# Substitutions in a nanobody against a phosphopantetheine-binding protein

The target is a phosphopantetheine-binding protein from Paenibacillus, or possibly one domain of it.

Target sequence: MVTDPRLPSLRQAVAELLGRSDLSQTLDENESLQSLGLDSVKLINLVIMIEKQYAVMFDDSELLNENFDTLNKIMAKIDEKAGARA

Starting nanobody, numbered sequentially along the chain: QVQLVESGGGLVQAGGSLRLSCAASGRTSSIKYMGWFRQAPGKERESVAAIRLSSGLAHYADSVKGRFTISRDNSKNTVYLQMNSLKPEDTAVYYCAARAPNEYDPTRVLEYWGQGTQVTVSS

Predicted complex (target, then binder):
């Protein structure tokens, strides 16, 4: 089993965003972030952090809760945008 | 430094309308989103609406969808909240917020806040 090296930073970002410090160590990569309280306005903060940290830019059409609803989906979106620049 | 100045609050009867404005000044080039939060007495501050400054894409809390509209005027560094069909439960202090990347801690966001403007909706 290979653990993505981005997971600790993404867990920390989500934990801070949701005010749940326990999630920085425990958030499962397939847990629904919407069910943990990530709404569309909070998604904006997550997008700002991801775009800055990973040097990617999402199109408006991609800024949907379903695209960012789990850590695994977030990592896939980052890979998609990073690969498109290559 | 970013300064945010809200205006347009006041007293209105239920079913009425108000338009809030928020003008940003200072070092505004890093701001990616602007929006509105509100806080009613005894309640936590909650998000209301936000707009992506580059594109105009808007996001709304479920409680205000269809009644409130956020818009922007980038030439004036200003965003607006048009509030229609107001209800007594919309009574709150409304705060303008601006959000930018944190250069020093990429897991956090810089948030700038206005002083707030009171909206009171009477029945």
């Amino acid at each position: 089993m290979v653990t993505d090296p981005r997971l600790p930073s993404l867990r920390q970002a989500v934990a801070e965003l949701l005010g749940r410090s326990d999630l920085s160590q425990t958030l499962d990569e397939n847990e629904s972030l919407q069910s943990l309280g990530l709404d569309s306005v909070k998604l904006i903060n997550l997008v700002i952090m991801i775009e800055k940290q990973y040097a990617v830019m999402f199109d408006d059409s991609e800024l949907l809760n379903e695209n960012f609803d789990t850590l695994n989906k977030i990592m896939a979106k980052i890979d998609e945008k990073a690969g498109a620049r290559a | 430094q970013v300064q945010l100045v809200e205006s347009g609050g006041g007293l209105v009867q239920a079913g009425g309308s108000l338009r809030l404005s928020c003008a940003a000044s200072g070092r505004t080039s890093s701001i990616k989103y602007m929006g509105w939060f509100r806080q009613a007495p005894g309640k936590e501050r909650e998000s209301v609406a936000a707009i992506r400054l580059s594109s105009g894409l808007a996001h709304y809390a479920d409680s205000v969808k269809g009644r409130f509209t956020i818009s922007r005027d980038n030439s004036k560094n200003t965003v607006y909240l048009q509030m229609n069909s107001l209800k007594p439960e919309d009574t709150a202090v409304y705060y303008c917020a601006a959000r930018a990347p944190n250069e020093y801690d990429p897991t956090r966001v810089l948030e700038y806040w206005g002083q707030g403007t009171q909206v009171t909706v009477s029945s």

All structures here are computed, and the effect of each substitution is inferred from those predictions rather than measured.

Step 1. A50I, in the nanobody's CDR2, leaves predicted binding essentially unchanged against the starting design, which is the first reference. Isoleucine offers a larger, branched hydrophobic side chain, but neither design has a reliable position on the target, so there are no contacts to compare. The reference keeps A50.

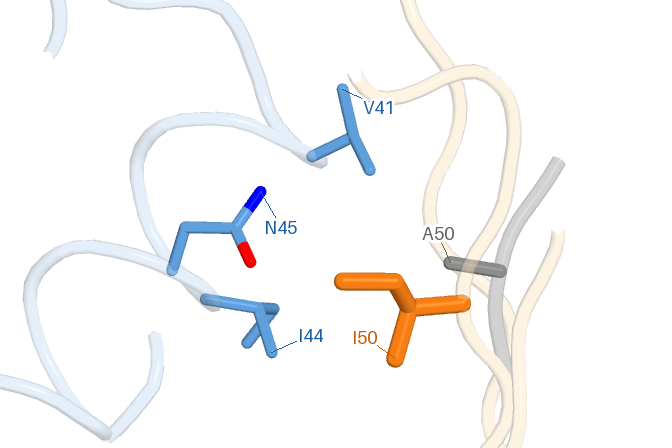
A50I is shown with the old side chain in gray, the new one in orange and target V41, I44 and N45 in blue. The close-ups each come from a single predicted structure, whose polar contacts are dashed; the text counts only contacts that most of the models share.

Step 2. R108T, in CDR3, comes out about level in the prediction. It exchanges a long, positively charged side chain for a short polar one. The binding pose is uncertain both before and after, so this says little about what the target prefers, and the substitution is dropped.

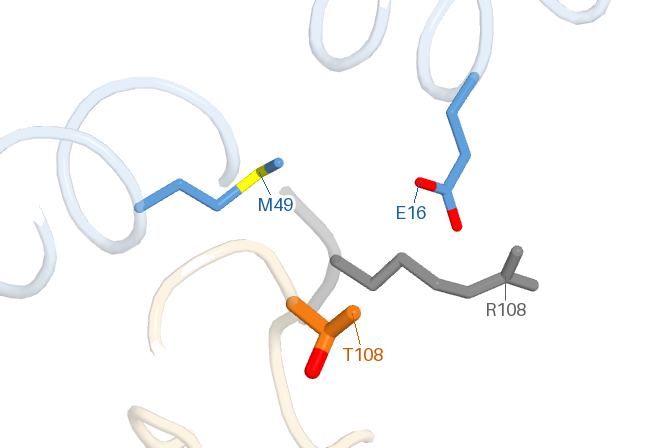
R108T is shown with target E16 and M49.

Step 3. T107V, also in CDR3, is expected to make little difference to affinity. Valine has nearly the shape of threonine, with a methyl group in place of the hydroxyl. The nanobody still has no well-defined placement, and the reference stays as it is.

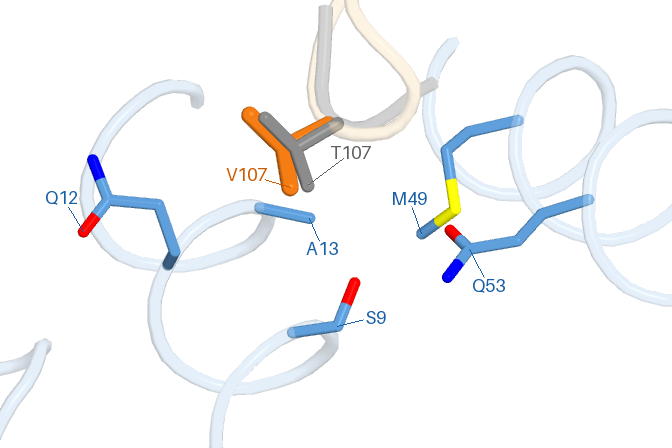
A close-up of T107V includes target S9, Q12, A13, M49 and Q53.

Step 4. With T107G, predicted binding is again about the same. Glycine removes the side chain and allows the backbone more freedom, yet the pose remains unresolved. Neither replacement at this position reveals an interface, and T107 stays.

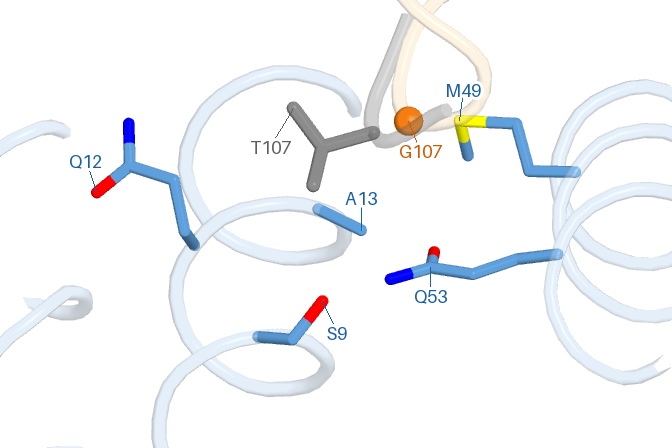
T107G appears with target S9, Q12, A13, M49 and Q53.

Step 5. R52L+H59T, a pair in CDR2, comes out behind in the prediction. One substitution removes a positive charge, and the other replaces a ring with a small polar group. Without a dependable pose for either design, contacts cannot explain the decline, and it cannot be assigned to one member of the pair. Both are discarded.

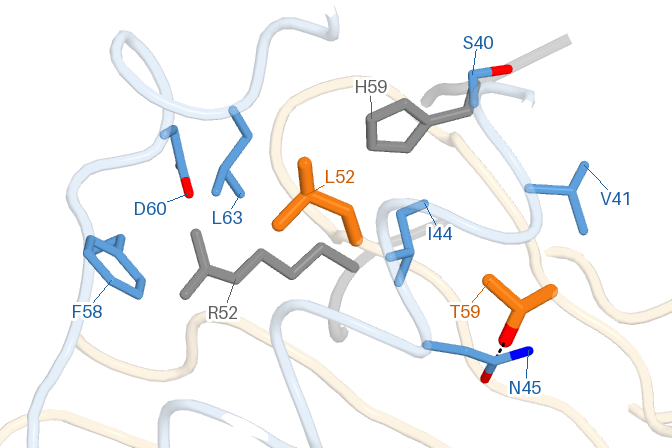
R52L+H59T is shown with target S40, V41, I44, N45, F58, D60 and L63.

Step 6. H59F+R99W, in CDR2 and CDR3 respectively, is predicted to strengthen binding greatly. A confident pose now emerges, in which the nanobody's F59 rests against target S40, V41 and I44, and its W99 against target I48. Target V41, I44 and I48 form a hydrophobic strip along one helix, and aromatic rings plausibly cover it better than polar histidine and charged arginine could. Because the substitutions arrive together, neither can be credited alone. Both enter the new reference.

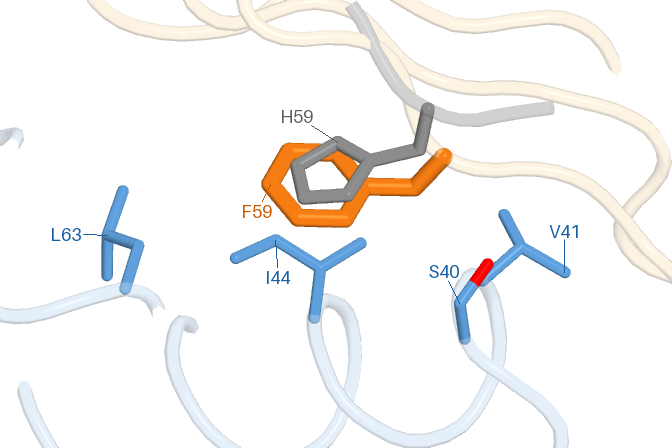
H59F is shown with target S40, V41, I44 and L63.

Step 7. F59R reduces predicted binding. The nanobody's arginine lies against the same target residues as the phenylalanine did, S40, V41 and I44, so the difference probably lies in the quality of the contact. A flexible chain with a charged tip is a poorer partner for valine and isoleucine than a flat, nonpolar ring. The reference retains F59.

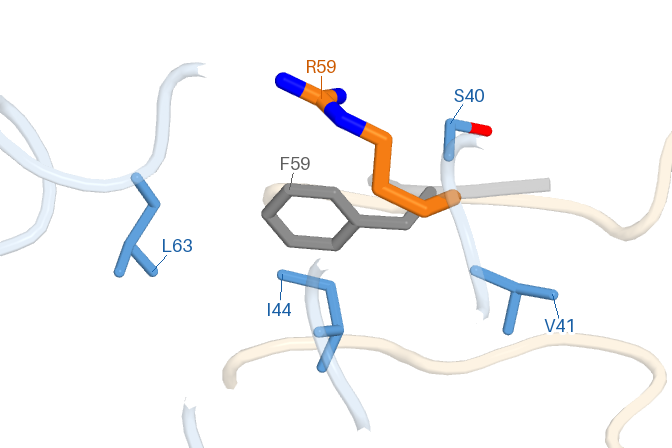
A close-up of F59R includes target S40, V41, I44 and L63.

Step 8. A50I, now made in the design carrying H59F+R99W, is expected to enhance affinity. The nanobody's alanine only grazes target V41 and I44, whereas isoleucine packs against both, apparently filling spare room over the hydrophobic strip. Y33, in CDR1, also gains a hydrogen bond to target E51. The contrast with step 1 suggests that a substitution can show its value only once the surrounding interface holds it in place. A50I is carried forward.

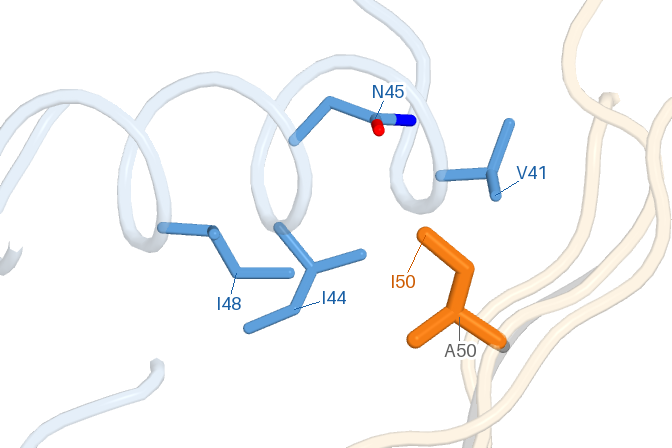
A50I is shown with target V41, I44, N45 and I48.

Step 9. E111W, in CDR3, comes out ahead in the prediction. The glutamate has no consistent contact with the target, while the tryptophan reaches target I48, adding nonpolar surface to the strip. Nearby contacts rearrange as well: the nanobody's W99 now packs against target K52, and its V109 trades packing on that lysine for a backbone hydrogen bond to it. The gain may reflect both the new ring and these adjustments. E111W joins the reference.

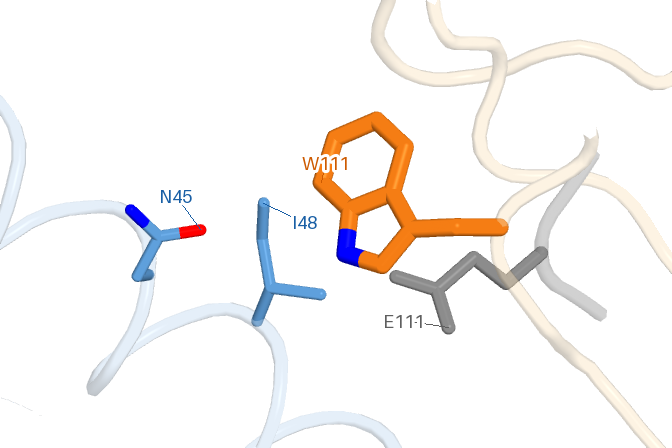
E111W appears with target N45 and I48.

Step 10. L57F, in CDR2, is predicted to weaken binding. The nanobody's leucine sits against L63, in a target loop, but phenylalanine lies against target D60 instead. A match between hydrophobic side chains thus gives way to a ring beside a carboxylate, which is likely a less favorable pairing. L57 is kept.

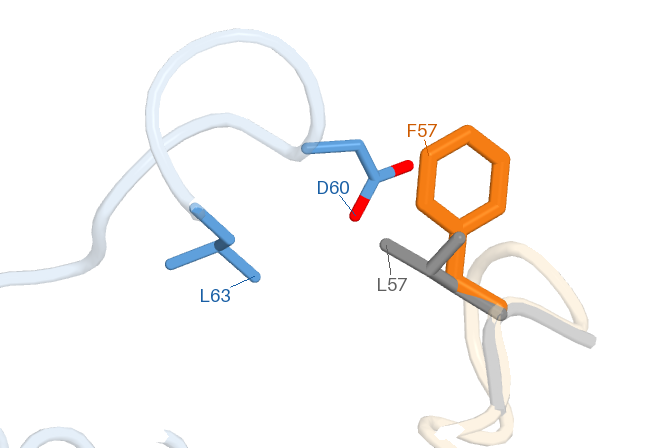
L57F is shown with target D60 and L63.

Step 11. With Y33A, in CDR1, predicted binding is sharply reduced. The nanobody's tyrosine does two jobs, laying its ring on target I44 and I48 and forming a hydrogen bond to target E51. Alanine makes only a faint contact with I48. Tyrosine seems well suited to this boundary between nonpolar and charged surface, although removing it does not tell us which job matters more. The reference keeps Y33.

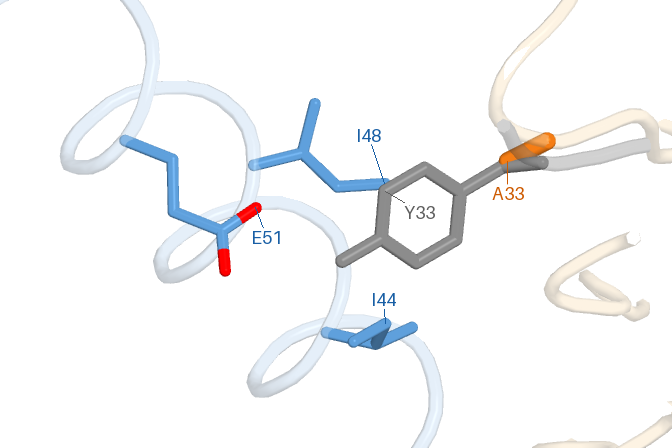
A close-up of Y33A includes target I44, I48 and E51.

Step 12. I50L comes out behind in the prediction. Leucine still packs against target V41 and I44, and the nanobody's F59 picks up a contact with V41, but the hydrogen bond from its Y33 to target E51 disappears. Leucine and isoleucine are the same size and differ in where they branch, so shape probably matters here. That hydrogen bond is also absent with alanine at position 50, which hints that isoleucine helps seat the tyrosine. I50 stays.

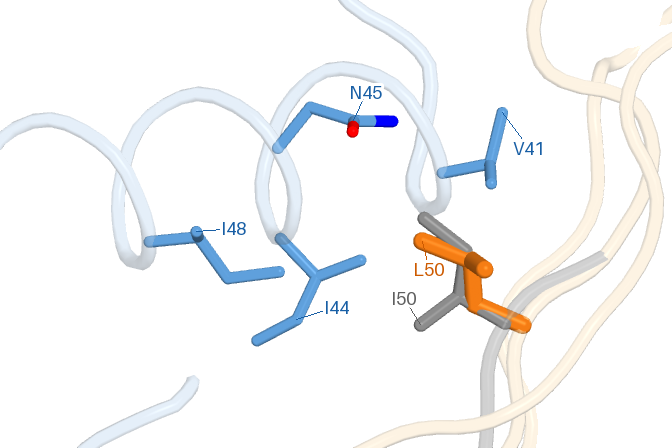
I50L is shown with target V41, I44, N45 and I48.

Step 13. L57S is expected to reduce affinity. Serine gives up the leucine's packing on target L63 and merely brushes target D60, while the nanobody's R52 loses its salt bridge to target E51. Both the larger phenylalanine and the smaller serine forfeit the L63 contact, suggesting that this position favors a medium-sized aliphatic side chain. The substitution is not retained.

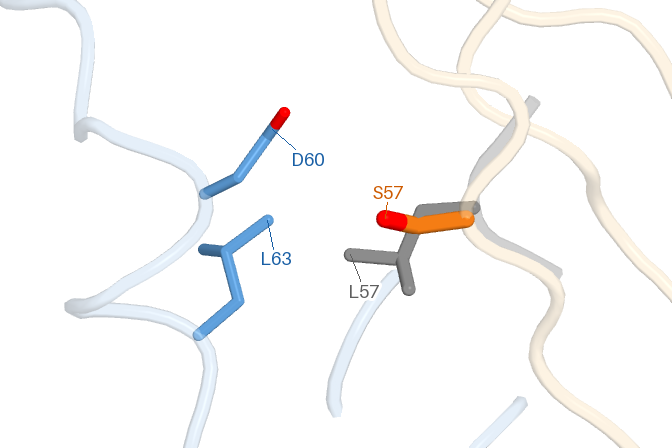
L57S appears with target D60 and L63.

Step 14. R52T, in CDR2, leaves predicted binding roughly unchanged. The nanobody's arginine forms salt bridges with target E51 and D60, hydrogen-bonds to the backbone of target F58 and packs against target L63. Threonine engages only D60, through packing and a hydrogen bond, and the backbone bond from the nanobody's V109 to target K52 is lost. Other nanobody residues appear to compensate: K32 takes over the bond to the F58 backbone, Y33 packs against E51, and the S55 backbone bonds to D60. Even a richly connected residue can therefore be replaceable. With no clear gain, the reference keeps R52.

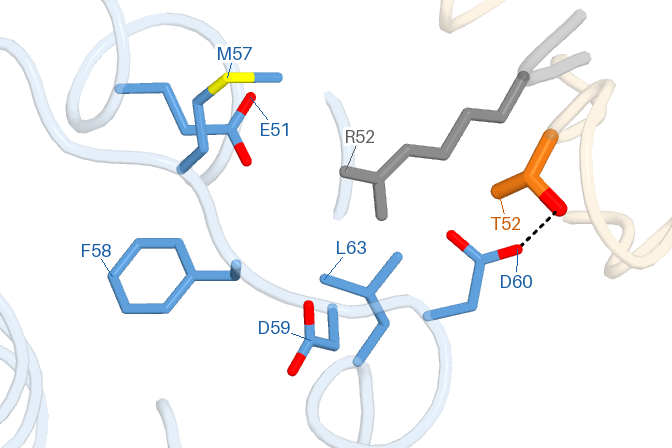
R52T is shown with target E51, M57, F58, D59, D60 and L63.

Step 15. F59L falls far behind in the prediction. In the current reference, the nanobody's F59 spans target S40, I44 and L63. Leucine holds on to S40 and I44 but no longer reaches L63. Taken with F59R, this suggests that hydrophobic character alone is insufficient, and that the breadth and rigidity of the ring help it bridge the helix and the loop. F59 remains.

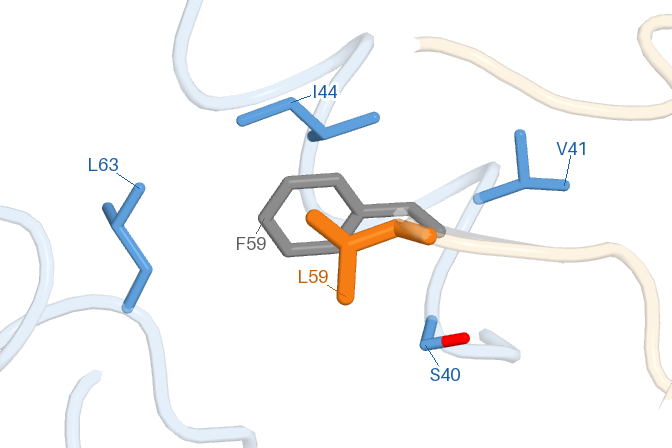
A close-up of F59L includes target S40, V41, I44 and L63.

Step 16. R52G is predicted to weaken binding substantially. Glycine loses the arginine's interactions and is left scarcely touching target D60. As with threonine, the nanobody's K32 and S55 gain bonds to target F58 and D60, and its V109 loses the bond to target K52. This time, however, the nanobody's Y33 loses its hydrogen bond to target E51 while gaining packing on target L63, and framework residue Y60 loses its backbone bond with target V41. Since threonine is tolerated, lost charge alone is an unlikely explanation. A side chain here may be needed to engage D60 and steady the wider interface. R52 is kept.

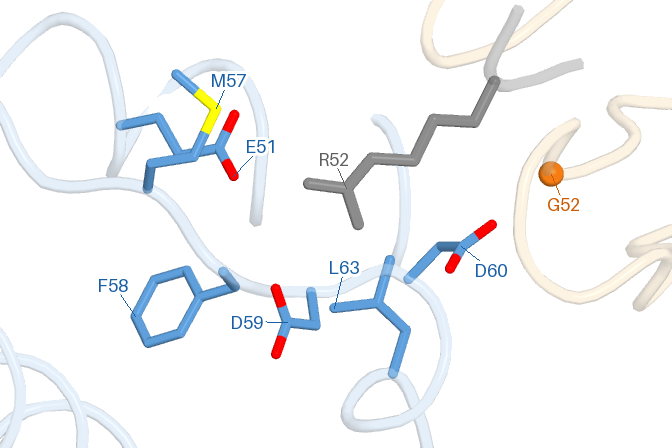
R52G is shown with target E51, M57, F58, D59, D60 and L63.

Step 17. With K32R+Y33L, both in CDR1, predicted binding is reduced. The nanobody's K32 packs against target M57, which arginine hardly reaches. Leucine at position 33 preserves contact with target I48 but loses both the packing on I44 and the hydrogen bond to E51. The nanobody's R52 also lets go of target E51, F58 and L63, although its F59 gains contact with target V41. The decline is consistent with the importance of tyrosine seen in step 11, but the two substitutions cannot be separated. Neither is carried forward.

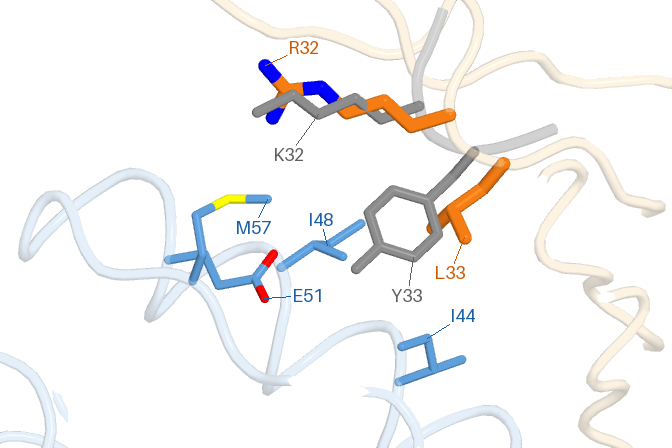
K32R+Y33L appears with target I44, I48, E51 and M57.

Step 18. I50R is expected to reduce affinity greatly. The nanobody's isoleucine packs against target V41 and I44, whereas the arginine variant no longer has a reliable pose at all. Its contacts cannot be read, but a long, charged side chain would presumably be hard to bury in a space that suits a compact hydrophobic one. The reference is unchanged.

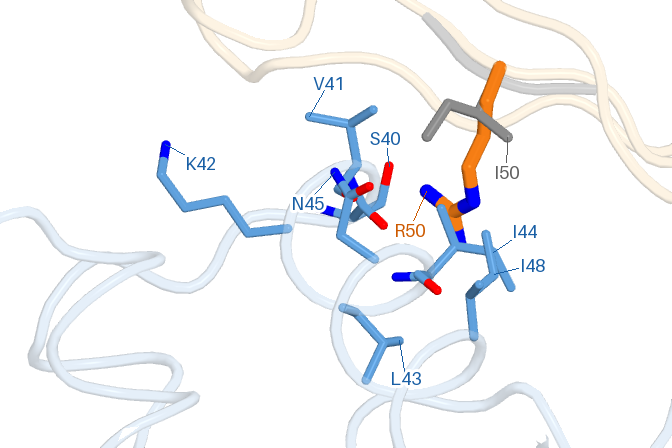
I50R, laid onto the earlier design's pose, is shown with target S40, V41, K42, L43, I44, N45 and I48.

The best design overall is the reference established in step 9, carrying A50I+H59F+R99W+E111W. It has a confidently modelled interface and comes out far ahead of the starting nanobody in the prediction.

Final sequence: QVQLVESGGGLVQAGGSLRLSCAASGRTSSIKYMGWFRQAPGKERESVAIIRLSSGLAFYADSVKGRFTISRDNSKNTVYLQMNSLKPEDTAVYYCAAWAPNEYDPTRVLWYWGQGTQVTVSS

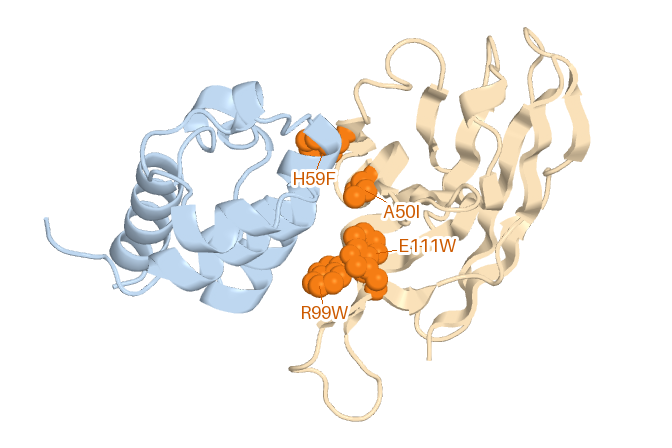
The whole final complex shows the target in pale blue and the nanobody in pale orange, with side chains that differ from the start as orange spheres.

Above all, the predictions favor a binder that covers the target's helical strip of V41, I44 and I48 with well-fitted nonpolar side chains. On the nanobody, that means isoleucine at 50 over V41 and I44, phenylalanine at 59 reaching from S40 and I44 to L63, and tryptophan at 111 on I48. Tryptophan at 99 packs on target I48 and K52, though its contribution is never tested alone. Leucine at 57 extends the hydrophobic contact onto target L63.

At the acidic edge of this surface, the predictions favor tyrosine at nanobody position 33, with its ring on the strip and its hydroxyl at target E51. Position 52 appears to need a side chain that can engage target D60, and arginine and threonine serve about equally. The nanobody's framework also takes part in the model, with S47 against target V41 and N45, the Y60 backbone bonded to target S40 and V41, and D62 bonded through its backbone to target D39 despite their like charges. These framework positions are untested.

The changes to avoid, according to the predictions, are arginine over the strip at 50 or 59, removal of the ring at 33 or 59, glycine at 52, and replacements at 57 that abandon target L63. Hydrophobic side chains are not interchangeable here: even leucine in place of isoleucine at 50 is predicted to weaken binding.